# Nanobody substitutions against a Pseudovibrio phage tail assembly protein

The surface this nanobody covers on the Pseudovibrio phage tail assembly protein combines an N-terminal strand, a largely hydrophobic helical patch dotted with polar and acidic side chains, and the proline-rich loop that follows it.

Target sequence: MNQITVKLQVPVEHDGRTYNELVFREPTVADMITAEKFEKETLESNAVLLAAMADVSLPVIKRLKVYDYNACDTLTVPLFLPPDKRPGEGEDPNVEAVTEKP

Starting nanobody: EVQLVESGGGLVQPGGSLTLSCAASGFTSIPDLTAWYRQAPGKKRELVAGITKDDETAYMDSVKGRFTISRDNAKNSVYLQMNSLRAEDTAVYYCAAYIILSPRRGDAIDYWGQGTLVTVSS

Predicted complex (target, then binder):
């Protein structure tokens, strides 16, 4: 399971816990469906998606400074793409001489 | 035209270090996200680390604390410092750069280098 850790410039405090970083996993269709219960393509629906991916409550995401939110939003983009099938990828990476140690 | 060129791969002993470089040319502006991926034989390509145009970074869990991604804007280059290397870090490493159009739906233009081989072997 792919996941990434984003370190926050400004820690968030919520419900007696301090969040210095958030760990985002790959989103599932269930995460997308949960976010779609809010108005589509809105800041709130995206915040719900990020909260689901990070396994935190929505207030944690809502309390992020904007630059920390934007960092999470940008750094998680690759988790929405298939690892070996991407738009504009062109082809398989050249797998040259993998059978030999230089 | 846009090009990404990786360098710095090679053979290294376990516990050793390598620095990978990704030199970018042809971009009209700094990419929104530059990332390192790796693909080991028989495995899917996986995201290793990413850096935004504002130098915010993220790492996969297995490399956190061992790898550091950084940018040198004067050289249009992104680096991956790999320390405490293990046999499981053996892979072809790829640099990718993204122009993000719609982040939440994976709508981005991506550019890739050709890869550089890192072998960690005693």
């Amino acid at each position: 399971m792919n996941q990434i850790t984003v370190k926050l410039q400004v820690p968030v405090e919520h419900d007696g816990r301090t969040y210095n970083e958030l760990v985002f996993r790959e989103p599932t269709v269930a995460d997308m469906i949960t976010a779609e219960k809010f108005e589509k393509e809105t800041l709130e629906s995206n915040a719900v998606l990020l909260a689901a991916m990070a396994d935190v409550s929505l207030p944690v995401i809502k309390r992020l400074k904007v630059y920390d939110y934007n960092a999470c939003d940008t750094l998680t983009v690759p988790l929405f793409l298939p690892p070996d099938k991407r738009p504009g990828e062109g082809e398989d990476p050249n797998v040259e001489a993998v059978t030999e140690k230089p | 035209e846009v090009q990404l060129v990786e360098s710095g791969g090679g053979l290294v002993q376990p516990g050793g270090s390598l620095t990978l470089s990704c030199a970018a040319s042809g971009f009209t502006s700094i990419p929104d996200l530059t990332a390192w991926y790796r693909q080991a034989p028989g495995k899917k390509r996986e995201l290793v680390a990413g850096i935004t145009k504002d130098d915010e970074t993220a790492y996969m869990d297995s490399v956190k604390g061992r790898f550091t991604i950084s940018r040198d804007n004067a050289k249009n280059s992104v680096y991956l410092q790999m320390n405490s290397l293990r046999a499981e870090d053996t892979a072809v490493y790829y640099c990718a750069a993204y122009i993000i159009l719609s982040p939440r739906r994976g709508d981005a233009i991506d550019y890739w280098g050709q890869g550089t081989l890192v072998t960690v072997s005693s």

The structures here are predicted, and the binding outcomes are computed from them rather than measured.

At the outset, the binder's CDR2 pairs backbone to backbone with target Thr5 and rests against target Ala71, Thr74 and Leu75. CDR3 reaches across target Asn46, Asp73, Val77 and Leu81. Each mutant is compared with its parent, meaning the best design up to that point.

## p.Asp32Tyr/p.Arg104Thr

What this pair does to predicted binding, relative to the starting design, is reduce it. In the parent, binder Asp32 in CDR1 grazes target Thr74, while Arg104 in CDR3 lies against target Asn46 and forms a salt bridge with target Asp73. The mutant cannot be placed reliably on the target, so its contacts offer no explanation, and neither substitution can be blamed alone. Both are dropped.

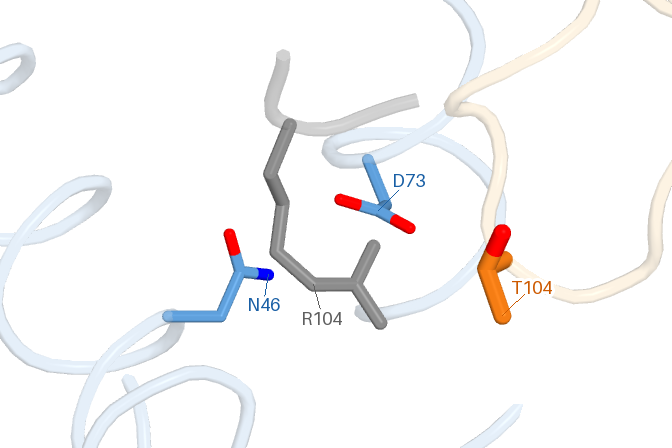
p.Arg104Thr laid onto the parent's pose, with the old side chain gray, the new one orange, and target Asn46 and Asp73 blue. Throughout, dashed lines are the polar contacts of just the one model drawn; the discussion ignores those that don't recur across predictions.

## p.Thr52Ile

Here p.Thr52Ile keeps predicted binding steady. Binder Thr52 in CDR2 sits against target Thr74 and Leu75, and isoleucine holds both while also reaching target Ala71. The two side chains share a beta-branched shape, which probably explains the tolerance and suggests that the hydroxyl is dispensable. With no clear gain, threonine stays.

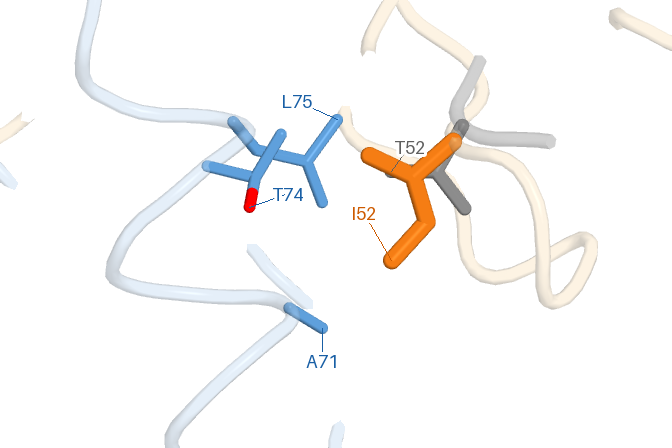
p.Thr52Ile beside target Ala71, Thr74 and Leu75.

## p.Thr52Phe

The p.Thr52Phe mutant, set against the parent, is a weaker predicted binder and is set aside. No dependable pose shows what becomes of the contacts with target Thr74 and Leu75. Since isoleucine is tolerated here, the likelier problem is size rather than hydrophobicity: an aromatic ring may not fit between CDR2 and the helix.

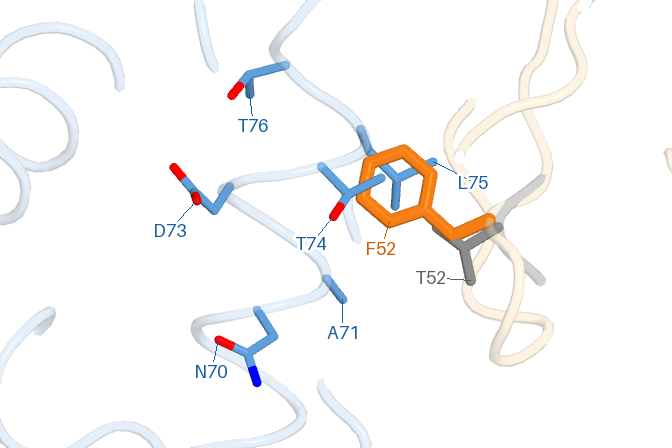
p.Thr52Phe laid onto the parent's pose, near target Ala71, Thr74 and Leu75.

## p.Glu56Leu

For p.Glu56Leu, the computed binding call is unchanged from the parent. Binder Glu56 in CDR2 touches target Ala71. Leucine retains that contact and adds target Gln9 as the pose shifts. Apparently neither the negative charge nor the extra hydrophobic surface matters much here, and glutamate remains.

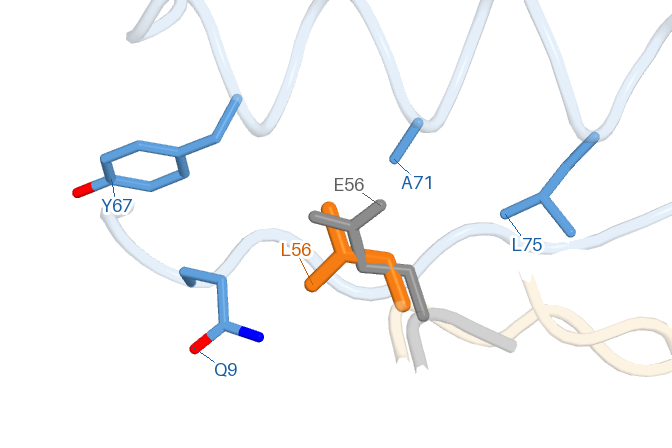
p.Glu56Leu with target Gln9, Tyr67, Ala71 and Leu75.

## p.Pro103Val/p.Arg104Lys

With these two CDR3 substitutions, the nanobody is expected to bind much as before. Binder Pro103 only brushes target Asp73 and Val77, whereas binder Arg104 engages target Asn46 and Asp73. In the shifted pose, neither replacement keeps a consistent contact. The arginine's salt bridge therefore looks dispensable in this setting. The parent stands.

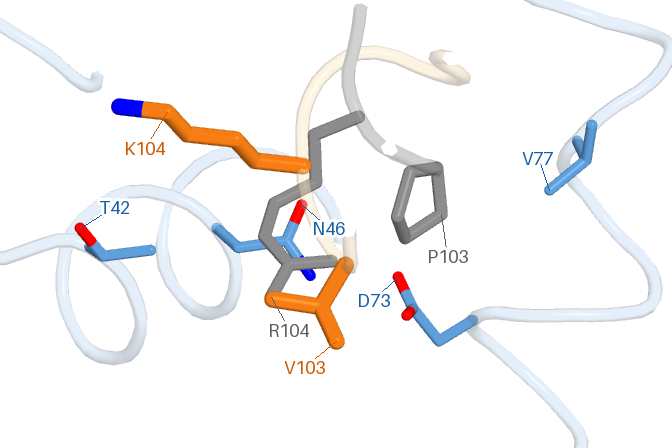
p.Pro103Val/p.Arg104Lys near target Thr42, Asn46, Asp73 and Val77.

## p.Ala58Gly

The effect of p.Ala58Gly on predicted binding is to improve it. Binder Ala58 in CDR2 nestles against target Ile4, Val6 and Leu75, while glycine only skims target Ile4, Thr5 and Leu75. Elsewhere, binder Arg104 gains a hydrogen bond to target Ser45.

Why would less packing help? The neighbouring binder Tyr59 pairs with the backbone of target Thr5, so removing a methyl group and freeing the backbone may let the strands settle together more comfortably. This mutant becomes the parent.

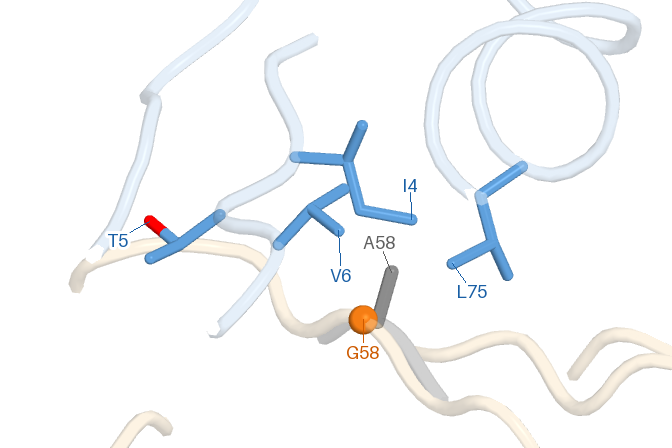
p.Ala58Gly facing target Ile4, Thr5, Val6 and Leu75.

## p.Tyr59Met/p.Arg104Leu

Here the two substitutions leave modelled binding level. Binder Met59 preserves the hydrogen bond with target Thr5, as one would expect of a bond between backbones. Binder Leu104 still touches target Glu41 and Asn46, but gives up arginine's contact with target Leu49 and its hydrogen bond to target Ser45. Neither original side chain seems essential, though the pair is not carried forward.

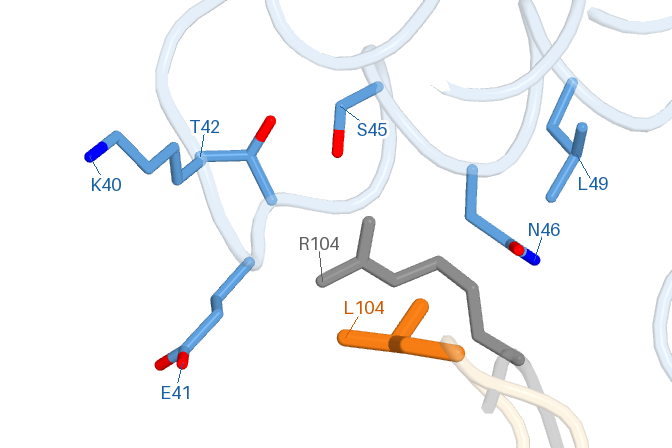
p.Arg104Leu among target Glu41, Ser45, Asn46 and Leu49.

## p.Gly106Phe

Set against the parent, p.Gly106Phe is predicted to be an equivalent binder. Gly106 in CDR3 makes only glancing contact with target Phe80 and Leu81, while the new ring lies against target Leu49 and Phe80. That is a sensible hydrophobic match, but binder Leu47 loses target Pro78 and binder Pro103 loses target Asp73, which may offset it. Glycine stays.

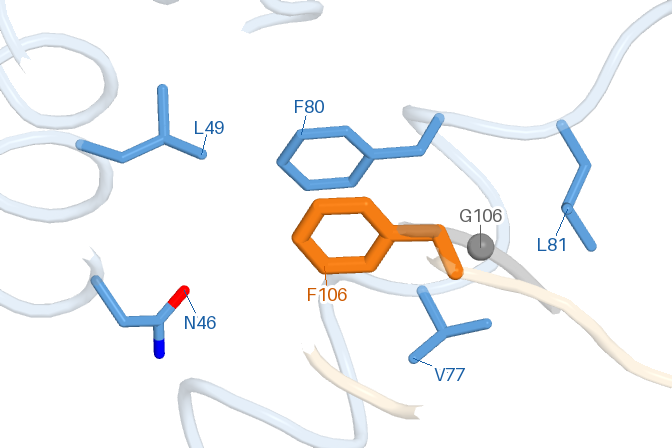
p.Gly106Phe with target Leu49, Phe80 and Leu81.

## p.Thr57Gln

The computed call on p.Thr57Gln is no real change in binding. At this CDR2 position, both residues merely brush target Thr5, Val6, Lys7 and Leu75. The longer polar side chain finds no firm partner, which fits the flat result, and the parent is kept.

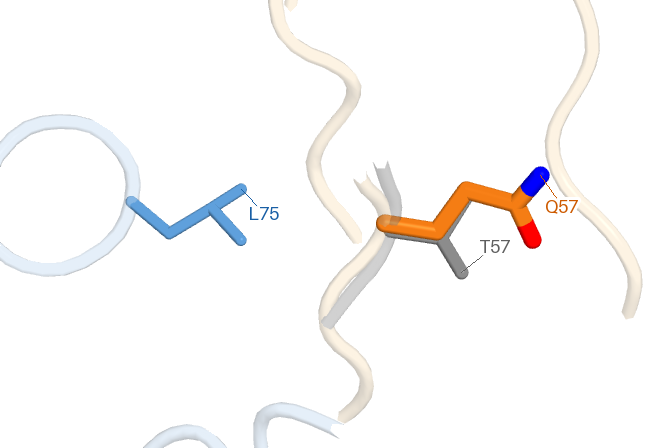
p.Thr57Gln near target Leu75.

## p.Ile100Arg

With p.Ile100Arg, the prediction is that the nanobody may well bind more avidly. Ile100 in CDR3 rests on target Val77. Arginine keeps that contact and adds a salt bridge to target Asp73, while binder Arg104 gains one to target Glu41 and binder Arg105 meets target Phe80.

Arginine plausibly suits this spot because its hydrocarbon stem can cover the valine while its charged tip reaches the aspartate one helical turn away. This mutant is the new parent.

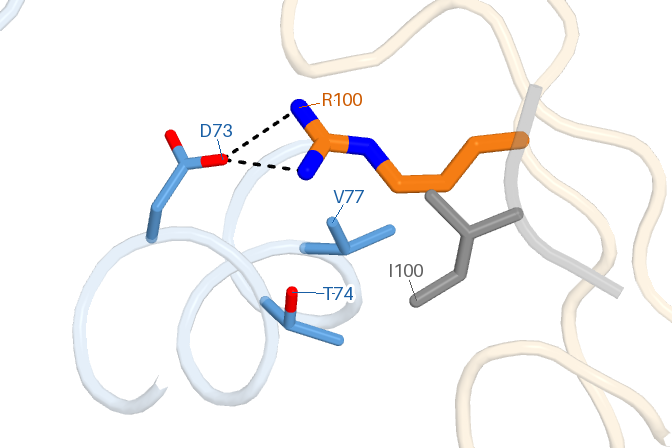
p.Ile100Arg against target Asp73, Thr74 and Val77.

## p.Arg100Ser

What p.Arg100Ser does to predicted binding is reduce it sharply. Serine holds neither the salt bridge to target Asp73 nor the packing against target Val77, presumably because it is short and uncharged. The pose moves and binder Leu101 settles onto target Thr74 and Val77, without making up the loss. Arginine is retained.

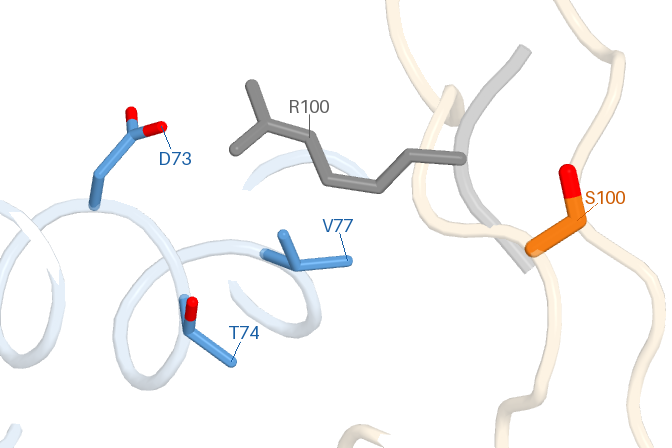
p.Arg100Ser with target Asp73, Thr74 and Val77.

## p.Tyr59Asp/p.Arg100Lys

Here the pair lowers computed binding and is dropped. Binder Asp59 keeps the backbone bond to target Thr5, and binder Lys100 keeps arginine's contacts with target Asp73 and Val77, so the direct contacts do not explain the decline. Farther away, binder Leu47 loses target Asn2 and binder Trp112 loses target Lys85. Either substitution, or both, could be responsible.

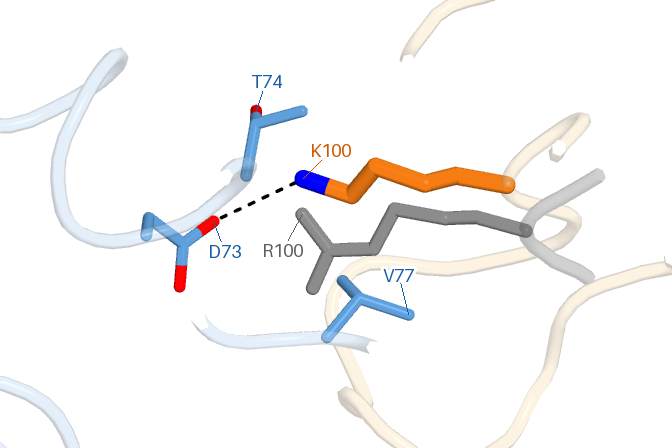
p.Arg100Lys beside target Asp73, Thr74 and Val77.

## p.Ile51Thr/p.Arg105Trp

This mutant, set against the parent, is a far weaker predicted binder. In the parent, Ile51 in CDR2 hardly reaches target Leu75. Arg105 in CDR3 is much busier, with a hydrogen bond to target Asn46, a salt bridge to target Asp73, and packing against target Leu50 and Phe80.

The mutant has no trustworthy pose. Tryptophan cannot supply the salt bridge, but a polar threonine might also unsettle CDR2, so the cause remains open. Neither is kept.

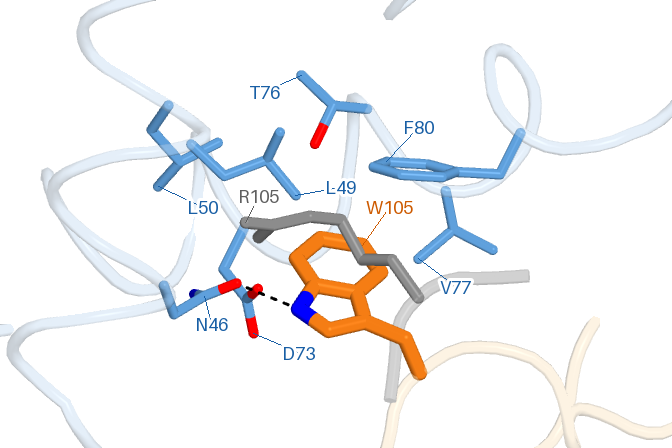
p.Arg105Trp with target Asn46, Leu50, Asp73 and Phe80.

## p.Gly58Met/p.Tyr111Lys

For this pair, the computed binding call is greatly weakened, and the parent stands. Binder Gly58 lightly touches target Ile4, Thr5 and Leu75, while Tyr111 in CDR3 has no consistent partner. The mutant's placement is too uncertain to read. Crowding by methionine would fit the preference for glycine over alanine, although the lysine may contribute too.

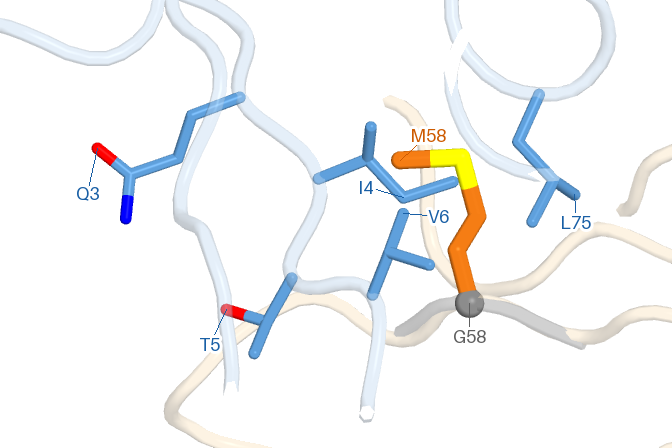
p.Gly58Met laid onto the parent's pose, beside target Ile4, Thr5, Val6 and Leu75.

## p.Leu33Ile/p.Arg105Lys

With these substitutions, the nanobody is expected to bind more tightly. In CDR1, Leu33 touches target Leu75 and Pro78, whereas isoleucine sits on target Thr74 and Val77. Binder Lys105 preserves arginine's hydrogen bond to target Asn46, salt bridge to target Asp73 and contact with target Phe80, while trading target Leu50 for Thr76 and Val77.

Both substitutions keep the chemistry and alter the shape, which may give a closer fit around target Val77. Their contributions cannot be separated, and both pass into the new parent.

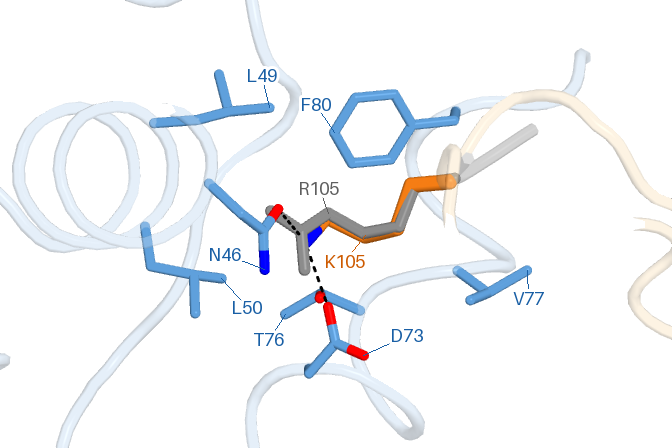
p.Arg105Lys among target Asn46, Asp73, Thr76, Val77 and Phe80.

## p.Ile51Leu/p.Lys105Phe

The effect of this pair on modelled binding is a large reduction. Binder Leu51 grazes target Leu75 just as isoleucine does. Binder Phe105 finds packing against target Met32, Asn46, Leu49 and Phe80, but lacks lysine's hydrogen bond and salt bridge. Losing those polar interactions is the likelier cause, though the leucine is not tested alone. Both are discarded.

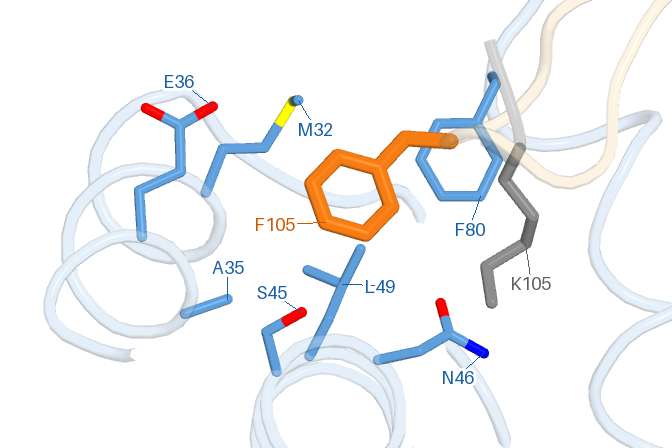
p.Lys105Phe with target Met32, Asn46, Leu49 and Phe80.

## p.Tyr111Leu

Here p.Tyr111Leu keeps predicted binding about where it is. Binder Tyr111 has no lasting contact with the target, and leucine only just reaches target Glu91 in a shifted pose. This end of CDR3 seems to ask little of the side chain at that position, so the parent is unchanged.

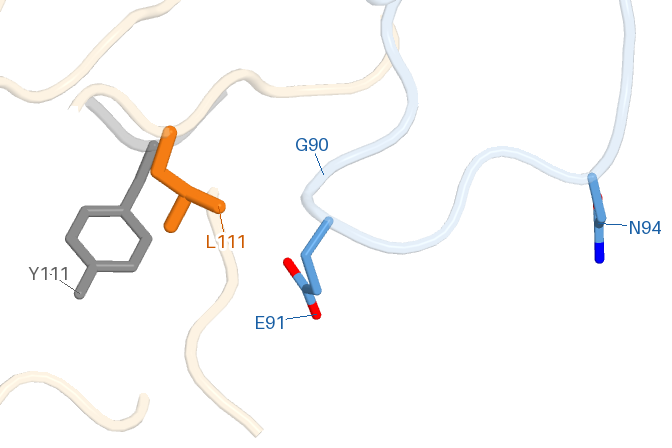
p.Tyr111Leu near target Gly90, Glu91 and Asn94.

## p.Lys105Thr

Compared with the parent, p.Lys105Thr is a much weaker binder in the prediction. The pose shifts, and threonine retains only target Phe80, losing the bonds to target Asn46 and Asp73 along with the packing against target Thr76 and Val77. This single substitution isolates binder position 105, and suggests that it needs reach and positive charge. Lysine stays.

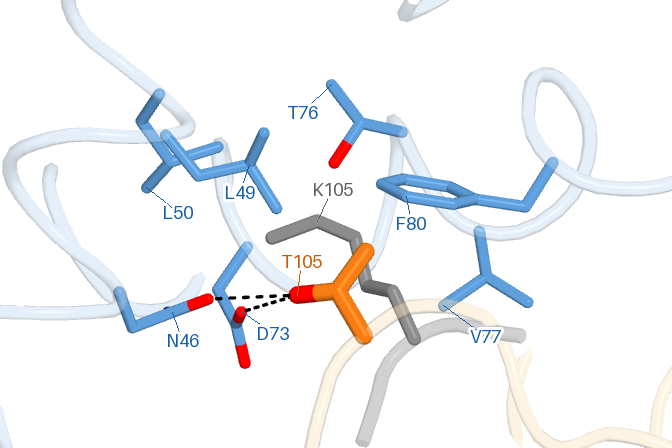
p.Lys105Thr with target Asn46, Asp73, Thr76, Val77 and Phe80.

## p.Tyr98Val

The computed call on p.Tyr98Val is weakened binding. Tyr98 in CDR3 spans target Pro78 and Leu81, while valine reaches only the leucine. The pose moves, and binder Trp112 comes away from target Pro83. A broad ring probably covers this hydrophobic stretch better than a short branched side chain, and tyrosine is kept.

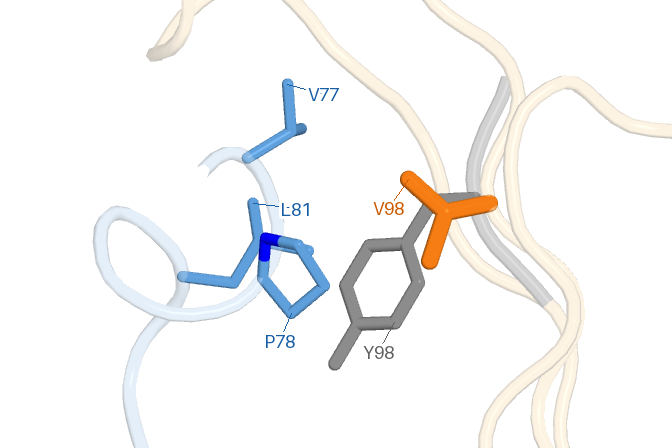
p.Tyr98Val against target Val77, Pro78 and Leu81.

## The design with p.Leu33Ile/p.Ala58Gly/p.Ile100Arg/p.Arg105Lys

The best design of the series carries these four substitutions. It ranks far above the start in predicted binding, and its interface is modelled with confidence.

Final nanobody: EVQLVESGGGLVQPGGSLTLSCAASGFTSIPDITAWYRQAPGKKRELVAGITKDDETGYMDSVKGRFTISRDNAKNSVYLQMNSLRAEDTAVYYCAAYIRLSPRKGDAIDYWGQGTLVTVSS

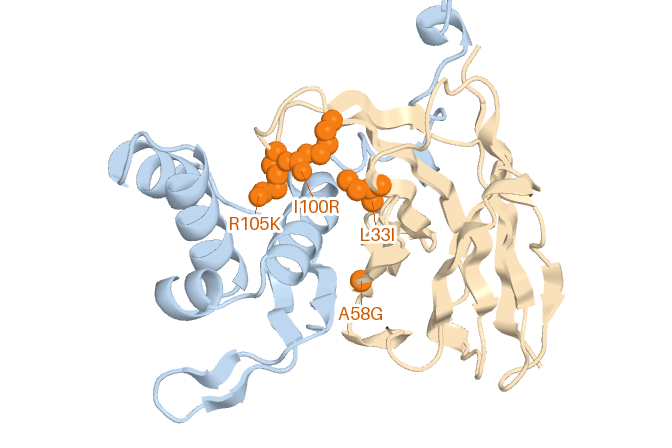
The whole final complex, with the target pale blue, the binder pale orange, and side chains that differ from the start as orange spheres.

## What this target wants from a binder

The predictions favor long, positively charged side chains at binder positions 100 and 105, where both pair with target Asp73 and lie over target Val77. The best combination seen is Arg100 with Lys105, accompanied by Ile33 in CDR1. Nearby, they favor tyrosine over valine at binder position 98 to cover target Pro78 and Leu81.

Along the target's strand, they favor glycine at binder position 58, next to the backbone bond with target Thr5. Binder position 52 accepts a modest beta-branched residue against the helix. Framework contacts, untested by substitution, complete the interface: binder Leu47 meets target Asn2 and Ile4, binder Lys64 pairs with target Glu21, and binder Tyr37, Arg45 and Trp112 gather at target Pro83.

The predictions most clearly disfavor short, uncharged residues at binder positions 100 and 105, and also count against phenylalanine at 52. Aromatics at 105 and methionine at 58 look risky, though they appear only in double mutants. Single substitutions at binder positions 56, 57, 106 and 111 make little difference, so added packing alone is no assurance of better predicted binding.